# A minibinder for an RlpA-like protein from Mucorales

The target was a protein from Mucorales fungi containing an RlpA-like double-psi beta-barrel domain; the sequence used may cover only one domain. Its site spanned strands, loops and helical segments, with several acidic side chains among aromatic and small residues.

Target sequence: MRKRGGKSSGSTSGSFSGTGTWFIPSTEGGSEGACGGNNKDNAPIVAMNKEQYGDTSSKSQWCGKKLKITSGGKSTTATVTDACPECKKGDLDLTTAVFKKLGDLDKGVLDITWEVAGDD

Starting binder, 64 residues: GYKYVEYRPVRIGDRVILELIAFVDGVVIDVAVHEMPYNEKKIIRAVRRFMKLNGIKESYRLPQ

The predicted pose of the binder on its target:
């Protein structure tokens, strides 16, 4: 069952679905991530859509969260370090290191589901 | 055929309204409008994402 995102930009619980795309931090304005760190091109990180991230000029409660991201039966984890202002609720923008574990870069996009990675 | 994206960043103060149109063989197949802080690399990131969503590898910037 596909869940819509949570009702509050502050909620980090639940499962979400959307479109995954990829980006290269150094050439696409992602080196200085919205969470305040320096993002390397080969880092396993994700930019959270603006609707869930909240104010993209500030650190979000999503920052530092590890997400389990699934597409087509494949899963991987990535850390939220950035925001994607053009992305809709449920969408994630992935570094190529993350995207490649889920599908071919040539596809450009993936259907994804994701949640905060569990400790169990 | 010919596939391309046209984009027009319209700057209003420290914000930009980014207009995007995808064409395949002269037919408009997708459009988007985003508001974001003015930053050239982030504008290009939004354009490239729109291109990926539409399977397009060429883009052209229109004047404001």
């Amino acid at each position: 069952m596909r869940k819509r995102g949570g009702k509050s930009s502050g909620s980090t619980s639940g499962s979400f679905s959307g479109t995954g795309t990829w980006f290269i931090p150094s050439t696409e304005g992602g080196s200085e991530g919205a969470c305040g760190g320096n993002n390397k091109d080969n880092a396993p990180i994700v930019a959270m859509n603006k609707e869930q991230y909240g104010d993209t000029s500030s650190k979000s409660q999503w920052c530092g969260k590890k997400l389990k991201i699934t597409s087509g039966g494949k899963s991987t984890t990535a850390t939220v370090t950035d925001a994607c202002p053009e992305c809709k609720k449920g969408d994630l923008d992935l570094t190529t290191a993350v995207f490649k574990k889920l599908g071919d870069l040539d596809k450009g996009v993936l259907d994804i589901t994701w949640e905060v990675a569990g400790d169990d | 055929g010919y596939k391309y994206v046209e984009y027009r960043p319209v700057r209003i103060g420290d914000r930009v309204i980014l207009e995007l149109i995808a064409f395949v063989d002269g037919v408009v197949i997708d459009v988007a409008v985003h508001e974001m802080p003015y930053n050239e690399k982030k504008i290009i990131r939004a354009v490239r994402r729109f291109m990926k969503l539409n399977g397009i590898k060429e883009s052209y910037r229109l004047p404001q």

All structures and outcomes described here were computed, not measured. Each trial made one or more replacements in the incumbent, the best design up to that point, and was compared with it.

## The target-facing side of the first helix

Trial 1 changed binder Arg45 to Leu and Lys52 to Tyr, and predicted affinity decreased sharply. Arg45 had formed salt bridges with target Asp82 and Asp93, while Lys52 had hydrogen-bonded to the backbone of target Trp22. The variant could not be placed reliably. Losing positive charge at an acidic site was a plausible cause, though neither replacement could be blamed individually.

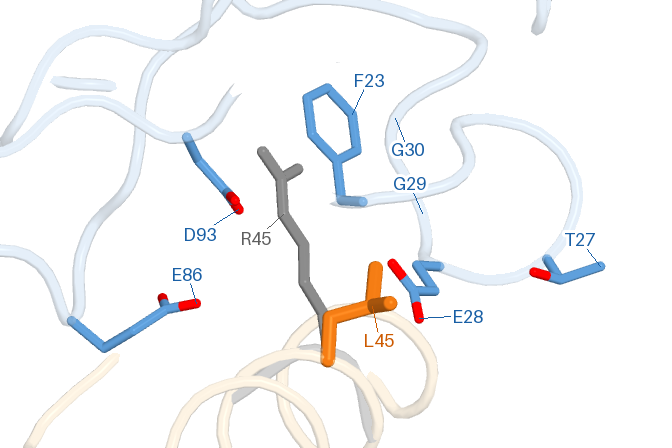
Binder Arg45 to Leu, overlaid on the earlier pose near target Phe23, Glu28 and Asp93, with the old side chain gray, the new one orange and target residues blue. Only one of the repeated predictions is pictured each time, with dashes for its possible hydrogen bonds; the text follows the consensus of the predictions, so the two can differ.

Trial 2, binder Arg48 to Gln with Arg49 to Lys, came out behind in the prediction. Arg48 had paired with target Glu28, and Arg49 with target Asp91 while also bonding to the backbone of target Glu86. No dependable pose showed which interactions survived.

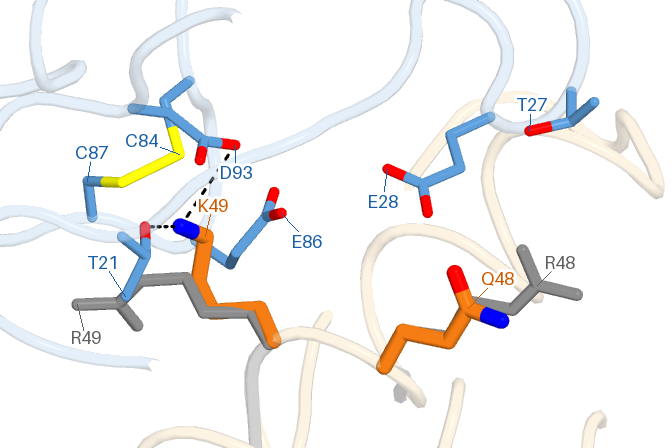
Binder Arg48 to Gln and Arg49 to Lys, near target Thr21, Glu28 and Glu86.

In trial 3, binder Leu53 to Ala was expected to hurt greatly. Leu53 had only grazed target Thr19, Thr21 and Val109, yet shortening it left the binder's placement uncertain. Such light contacts did not explain the size of the loss.

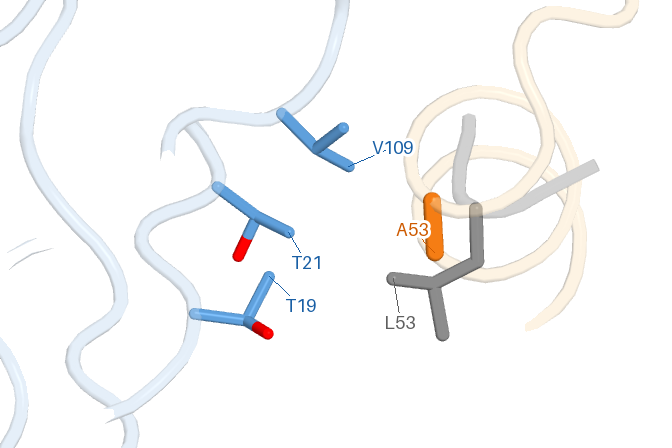
Binder Leu53 to Ala, beside target Thr19, Thr21 and Val109.

Trial 4 changed binder Lys52 to Arg, and predicted affinity decreased. Arginine kept the backbone bond to target Trp22, still rested against target Trp22 and Gly108, and added a salt bridge with target Glu28. The contacts offered no reason for the decline.

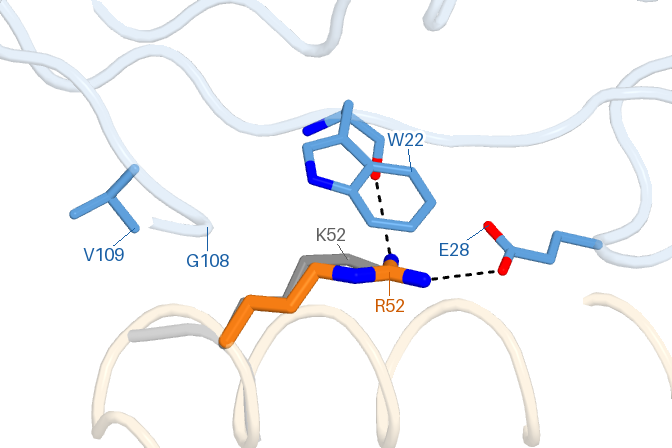
Binder Lys52 to Arg, with target Trp22, Glu28 and Gly108.

Binder Lys41 to Tyr, trial 5, fell behind in the prediction. Lysine had lain against target Glu28 and Gly29, whereas tyrosine touched only Gly29. A flexible, positive side chain probably suited the nearby carboxylate better than a neutral ring.

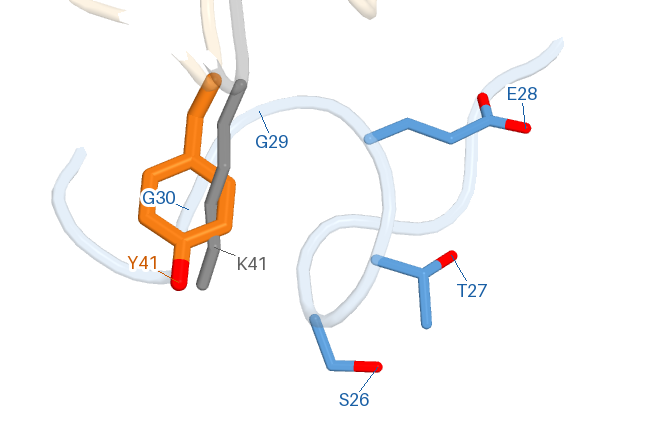
Binder Lys41 to Tyr, alongside target Ser26 through Gly30.

Trial 6, binder Arg45 to Lys, was expected to hurt. The charge remained, but no reliable pose emerged. Arginine's broad guanidinium group can donate hydrogen bonds in several directions, and may have spanned target Asp82 and Asp93 in a way that lysine's amine could not.

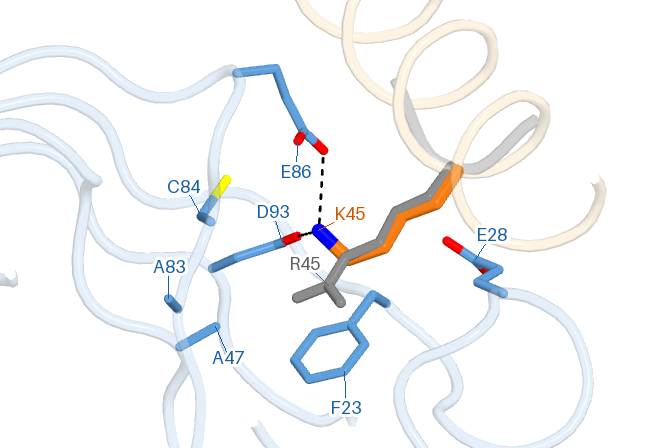
Binder Arg45 to Lys, near target Phe23, Glu28 and Asp93.

Predicted affinity decreased with binder Arg49 to Thr in trial 7. Threonine hydrogen-bonded to target Glu86 but gave up the salt bridge with target Asp91 and the packing against target Thr21 and Cys87, presumably for lack of reach. Binder Leu53 gained contact with target Thr19 and Thr21, while binder Ala46 and Lys52 lost some packing.

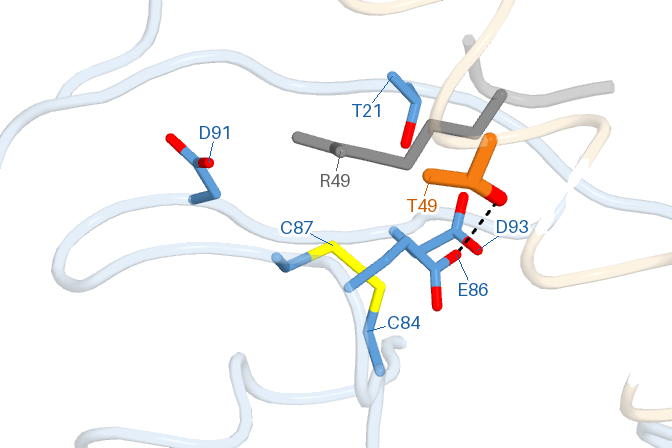
Binder Arg49 to Thr, with target Thr21, Glu86, Cys87 and Asp91.

## Strand and helix around target Glu86 and Glu28

Trial 8 changed His34 to Tyr in the binder's third strand, and predicted affinity increased. Both rings lay against target Glu86, so the contacts gave no clear explanation, although the larger ring may have covered it better. The Tyr34 design replaced the starting design as incumbent.

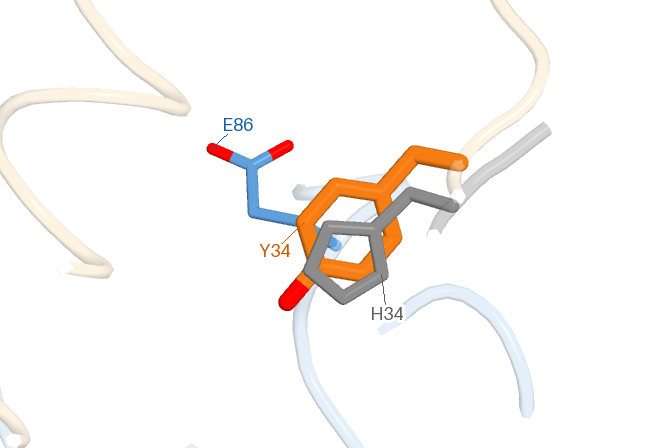
Binder His34 to Tyr, beside target Glu86.

Back on the helix, trial 9 changed binder Arg49 to Asn and came out far behind in the prediction. Asparagine hydrogen-bonded to target Glu86 and Asp93, but the pose moved and the contacts with target Thr21, Cys87 and Asp91 disappeared. As with threonine, a short neutral side chain seemed unable to stand in for arginine.

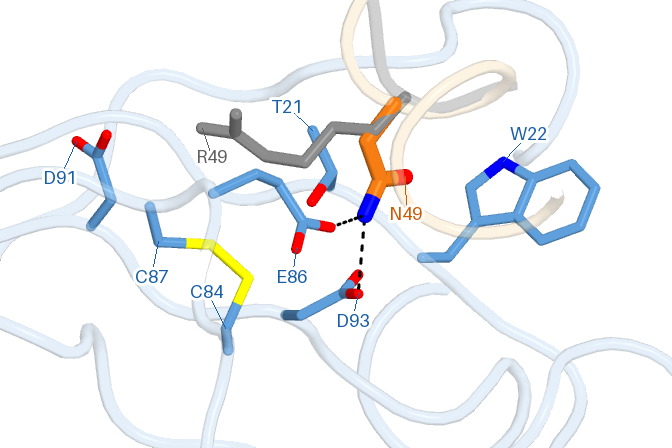
Binder Arg49 to Asn, near target Thr21, Glu86, Asp91 and Asp93.

Trial 10 combined binder Arg48 to Tyr with Arg49 to His, and predicted affinity decreased steeply. Tyr48 still touched target Glu28, and His49 still met target Thr21, Glu86 and Cys87. The arginines' salt bridges and hydrogen bonds were gone, however, suggesting that packing alone was insufficient. Binder Lys41 also lost contact with target Thr27 and Glu28.

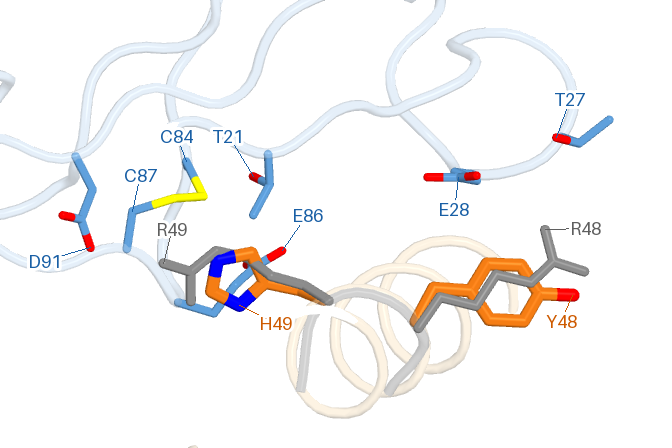
Binder Arg48 to Tyr and Arg49 to His, with target Glu28, Glu86 and Asp91.

Trial 11, binder Lys41 to His with Leu53 to Val, was expected to hurt severely. In the incumbent, Lys41 bonded to the backbone of target Ser26 and lay along target Thr27 and Glu28. The variant had no trustworthy pose, and the effects of the replacements could not be separated.

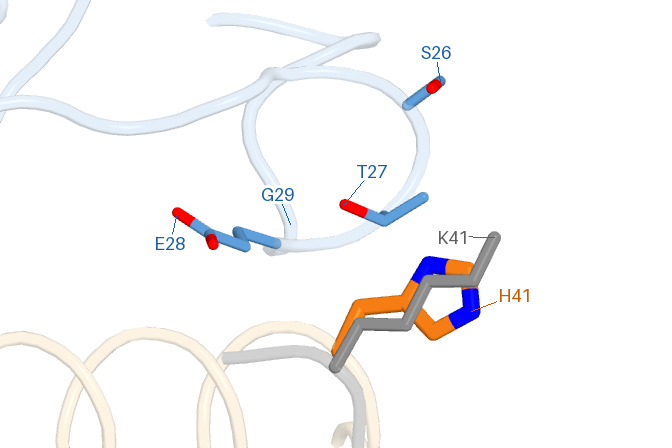
Binder Lys41 to His, alongside target Ser26 through Gly29.

In trial 12, Ala46 to Val on the binder's helix left predicted affinity about the same. Either side chain touched target Glu86, and the extra bulk found no new partner. The incumbent kept Ala46.

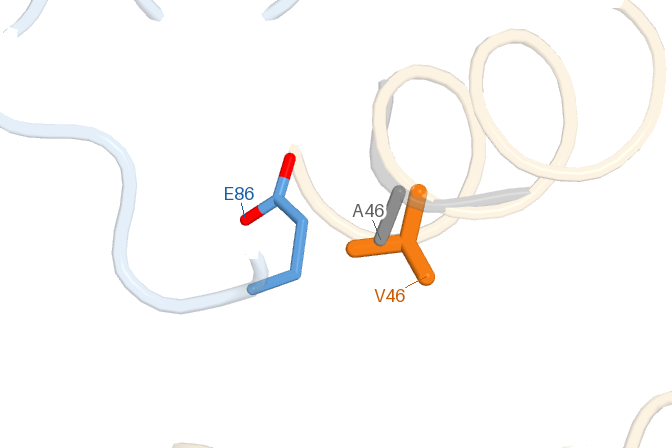
Binder Ala46 to Val, next to target Glu86.

## The helix opposite target Gly29 and Asp82

Trial 13 changed binder Lys42 to Arg, and predicted affinity increased greatly. Arginine stayed against target Gly29 and exchanged lysine's backbone bond there for a salt bridge with target Asp82 and a bond to the backbone of target Ala83. Binder Arg45 took up the bond to Gly29. This richer polar network probably explained the gain, and Arg42 entered the incumbent.

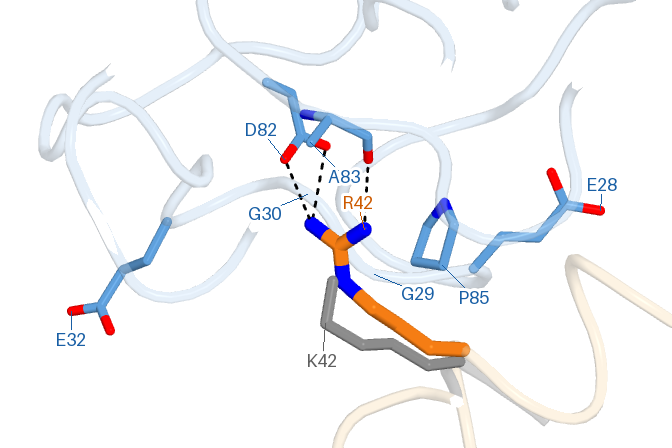
Binder Lys42 to Arg, with target Gly29, Asp82 and Ala83.

Trial 14 repeated binder Arg45 to Lys in this background and finished far behind in the prediction. Lysine paired with target Glu86 and Asp93, but missed target Asp82 and the backbone of target Gly29. Together with trial 6, this suggested that arginine's geometry mattered beyond its charge.

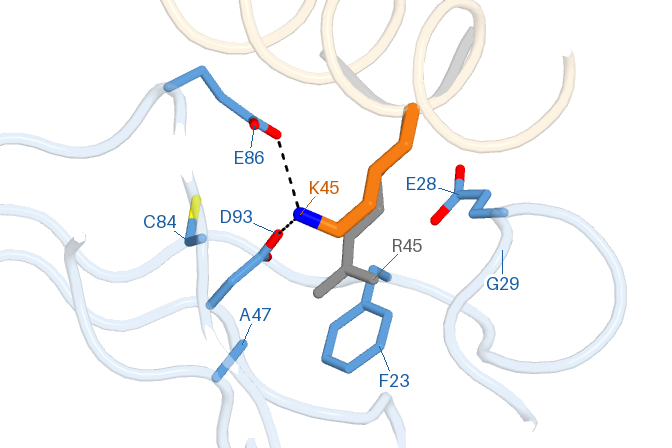
Binder Arg45 to Lys, near target Gly29, Glu86 and Asp93.

## Target Pro85 and the surface around target Trp22

Trial 15 paired binder Met36 to Gln, on the third strand, with Arg42 to Lys, and came out ahead in the prediction. Gln36 rested on target Pro85 as methionine had, while Lys42 gave up the links to target Asp82 and Ala83. Binder Tyr38, in a loop, newly touched and hydrogen-bonded to target Glu86. Both replacements were carried forward. This incumbent differed from the trial 8 design only by Gln36, which pointed to glutamine as the source of the gain, perhaps acting through Tyr38.

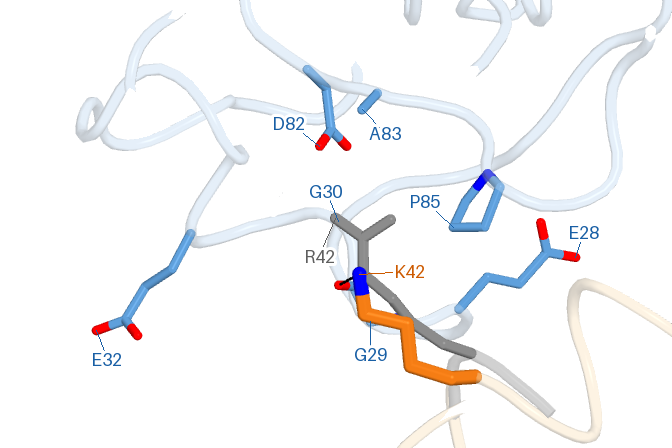
Binder Arg42 to Lys, with target Gly29, Asp82 and Ala83.

Trial 16 changed binder Gln36 to Leu and Lys52 to Val, and predicted affinity decreased. Leucine kept contact with target Pro85, but binder Tyr38 let go of target Glu86. Val52 touched target Gly108 without reaching target Trp22, which binder Arg48 engaged instead. Either replacement could have been responsible.

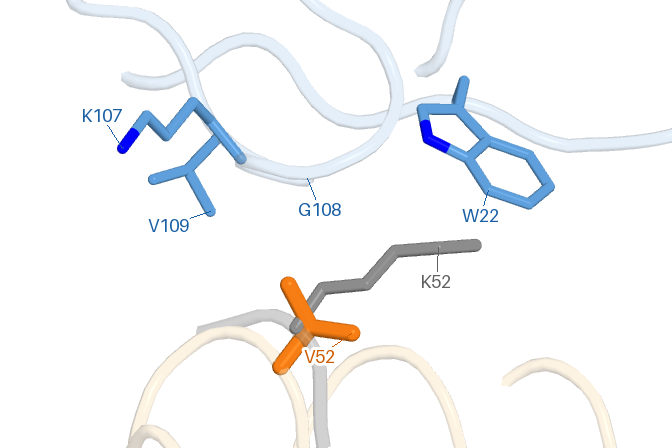
Binder Lys52 to Val, near target Trp22 and Gly108.

Binder Gln36 to Tyr, trial 17, was expected to hurt. The ring left target Pro85 and only brushed target Glu86, and binder Tyr38 again lost its hold on that glutamate. This supported the idea that glutamine helped position Tyr38 where methionine, leucine and tyrosine did not.

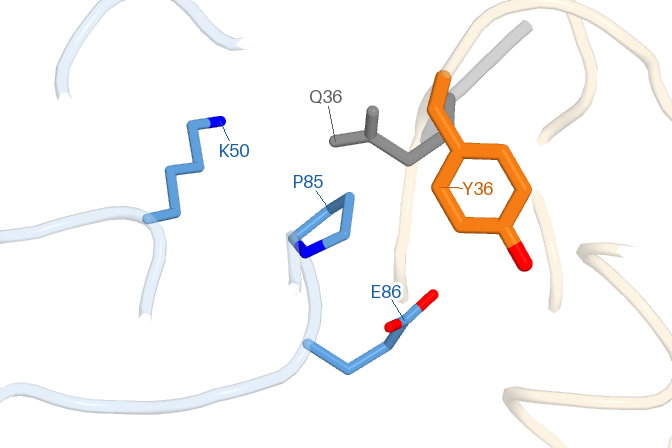
Binder Gln36 to Tyr, with target Lys50, Pro85 and Glu86.

In trial 18, binder Leu53 to Tyr brought a large decrease in predicted affinity. Tyrosine made firmer contact than leucine, lying against target Thr19 and hydrogen-bonding to target Asp91. However, binder Tyr38 and Arg49 both lost their hydrogen bonds to target Glu86, so the bulky ring may have disturbed more valuable interactions than it added.

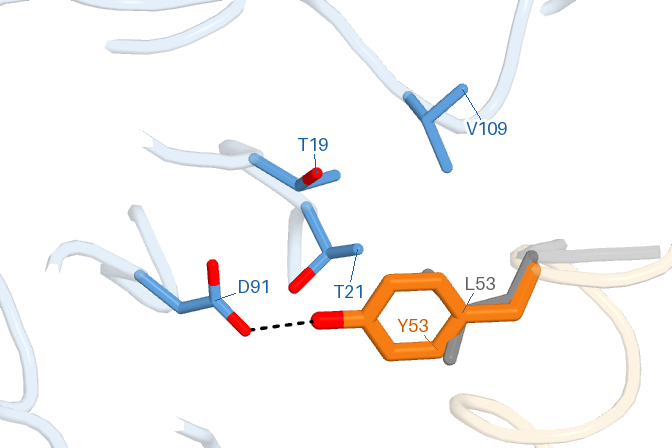
Binder Leu53 to Tyr, beside target Thr19, Thr21 and Asp91.

## The interface as a whole

The best design was that of trial 15, which differed from the start by His34 to Tyr and Met36 to Gln. It came out far ahead of the start in the prediction, with a confidently modelled interface.

Final binder: GYKYVEYRPVRIGDRVILELIAFVDGVVIDVAVYEQPYNEKKIIRAVRRFMKLNGIKESYRLPQ

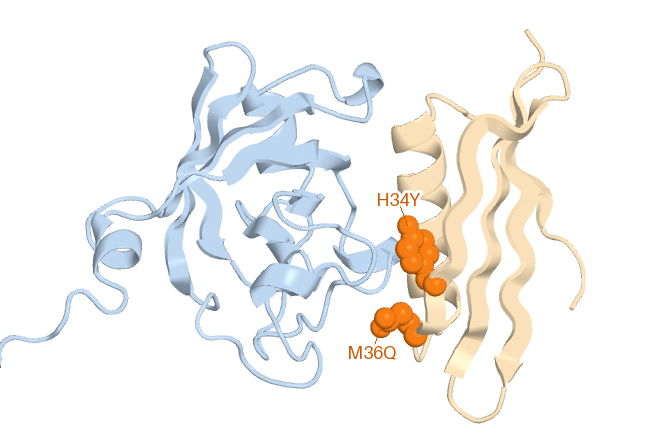
The whole final complex, with the target pale blue, the binder pale orange and the side chains that differ from the start as orange spheres.

The predictions favored a helix presenting long, positive side chains to this acidic site. Binder Arg45 served target Asp82 and Asp93, and binder Arg49 reached target Asp91 and the Glu86 backbone. Lysine was preferred at binder positions 41 and 52, beside target Glu28 and Trp22 respectively. Binder Arg48 paired with target Glu28, though it was never replaced alone. At binder position 42, arginine was strongly favored alongside Met36 but was never tried with Gln36.

Outside the helix, the predictions favored binder Tyr34 against target Glu86 and binder Gln36 against target Pro85, with binder Tyr38 bonding to that glutamate. Binder position 46 tolerated alanine or valine, whereas position 53 did best with leucine despite its light contact. The changes to avoid, by these predictions, were lysine at position 45, shorter neutral residues at 49, alanine or tyrosine at 53, and tyrosine at 36 or 41.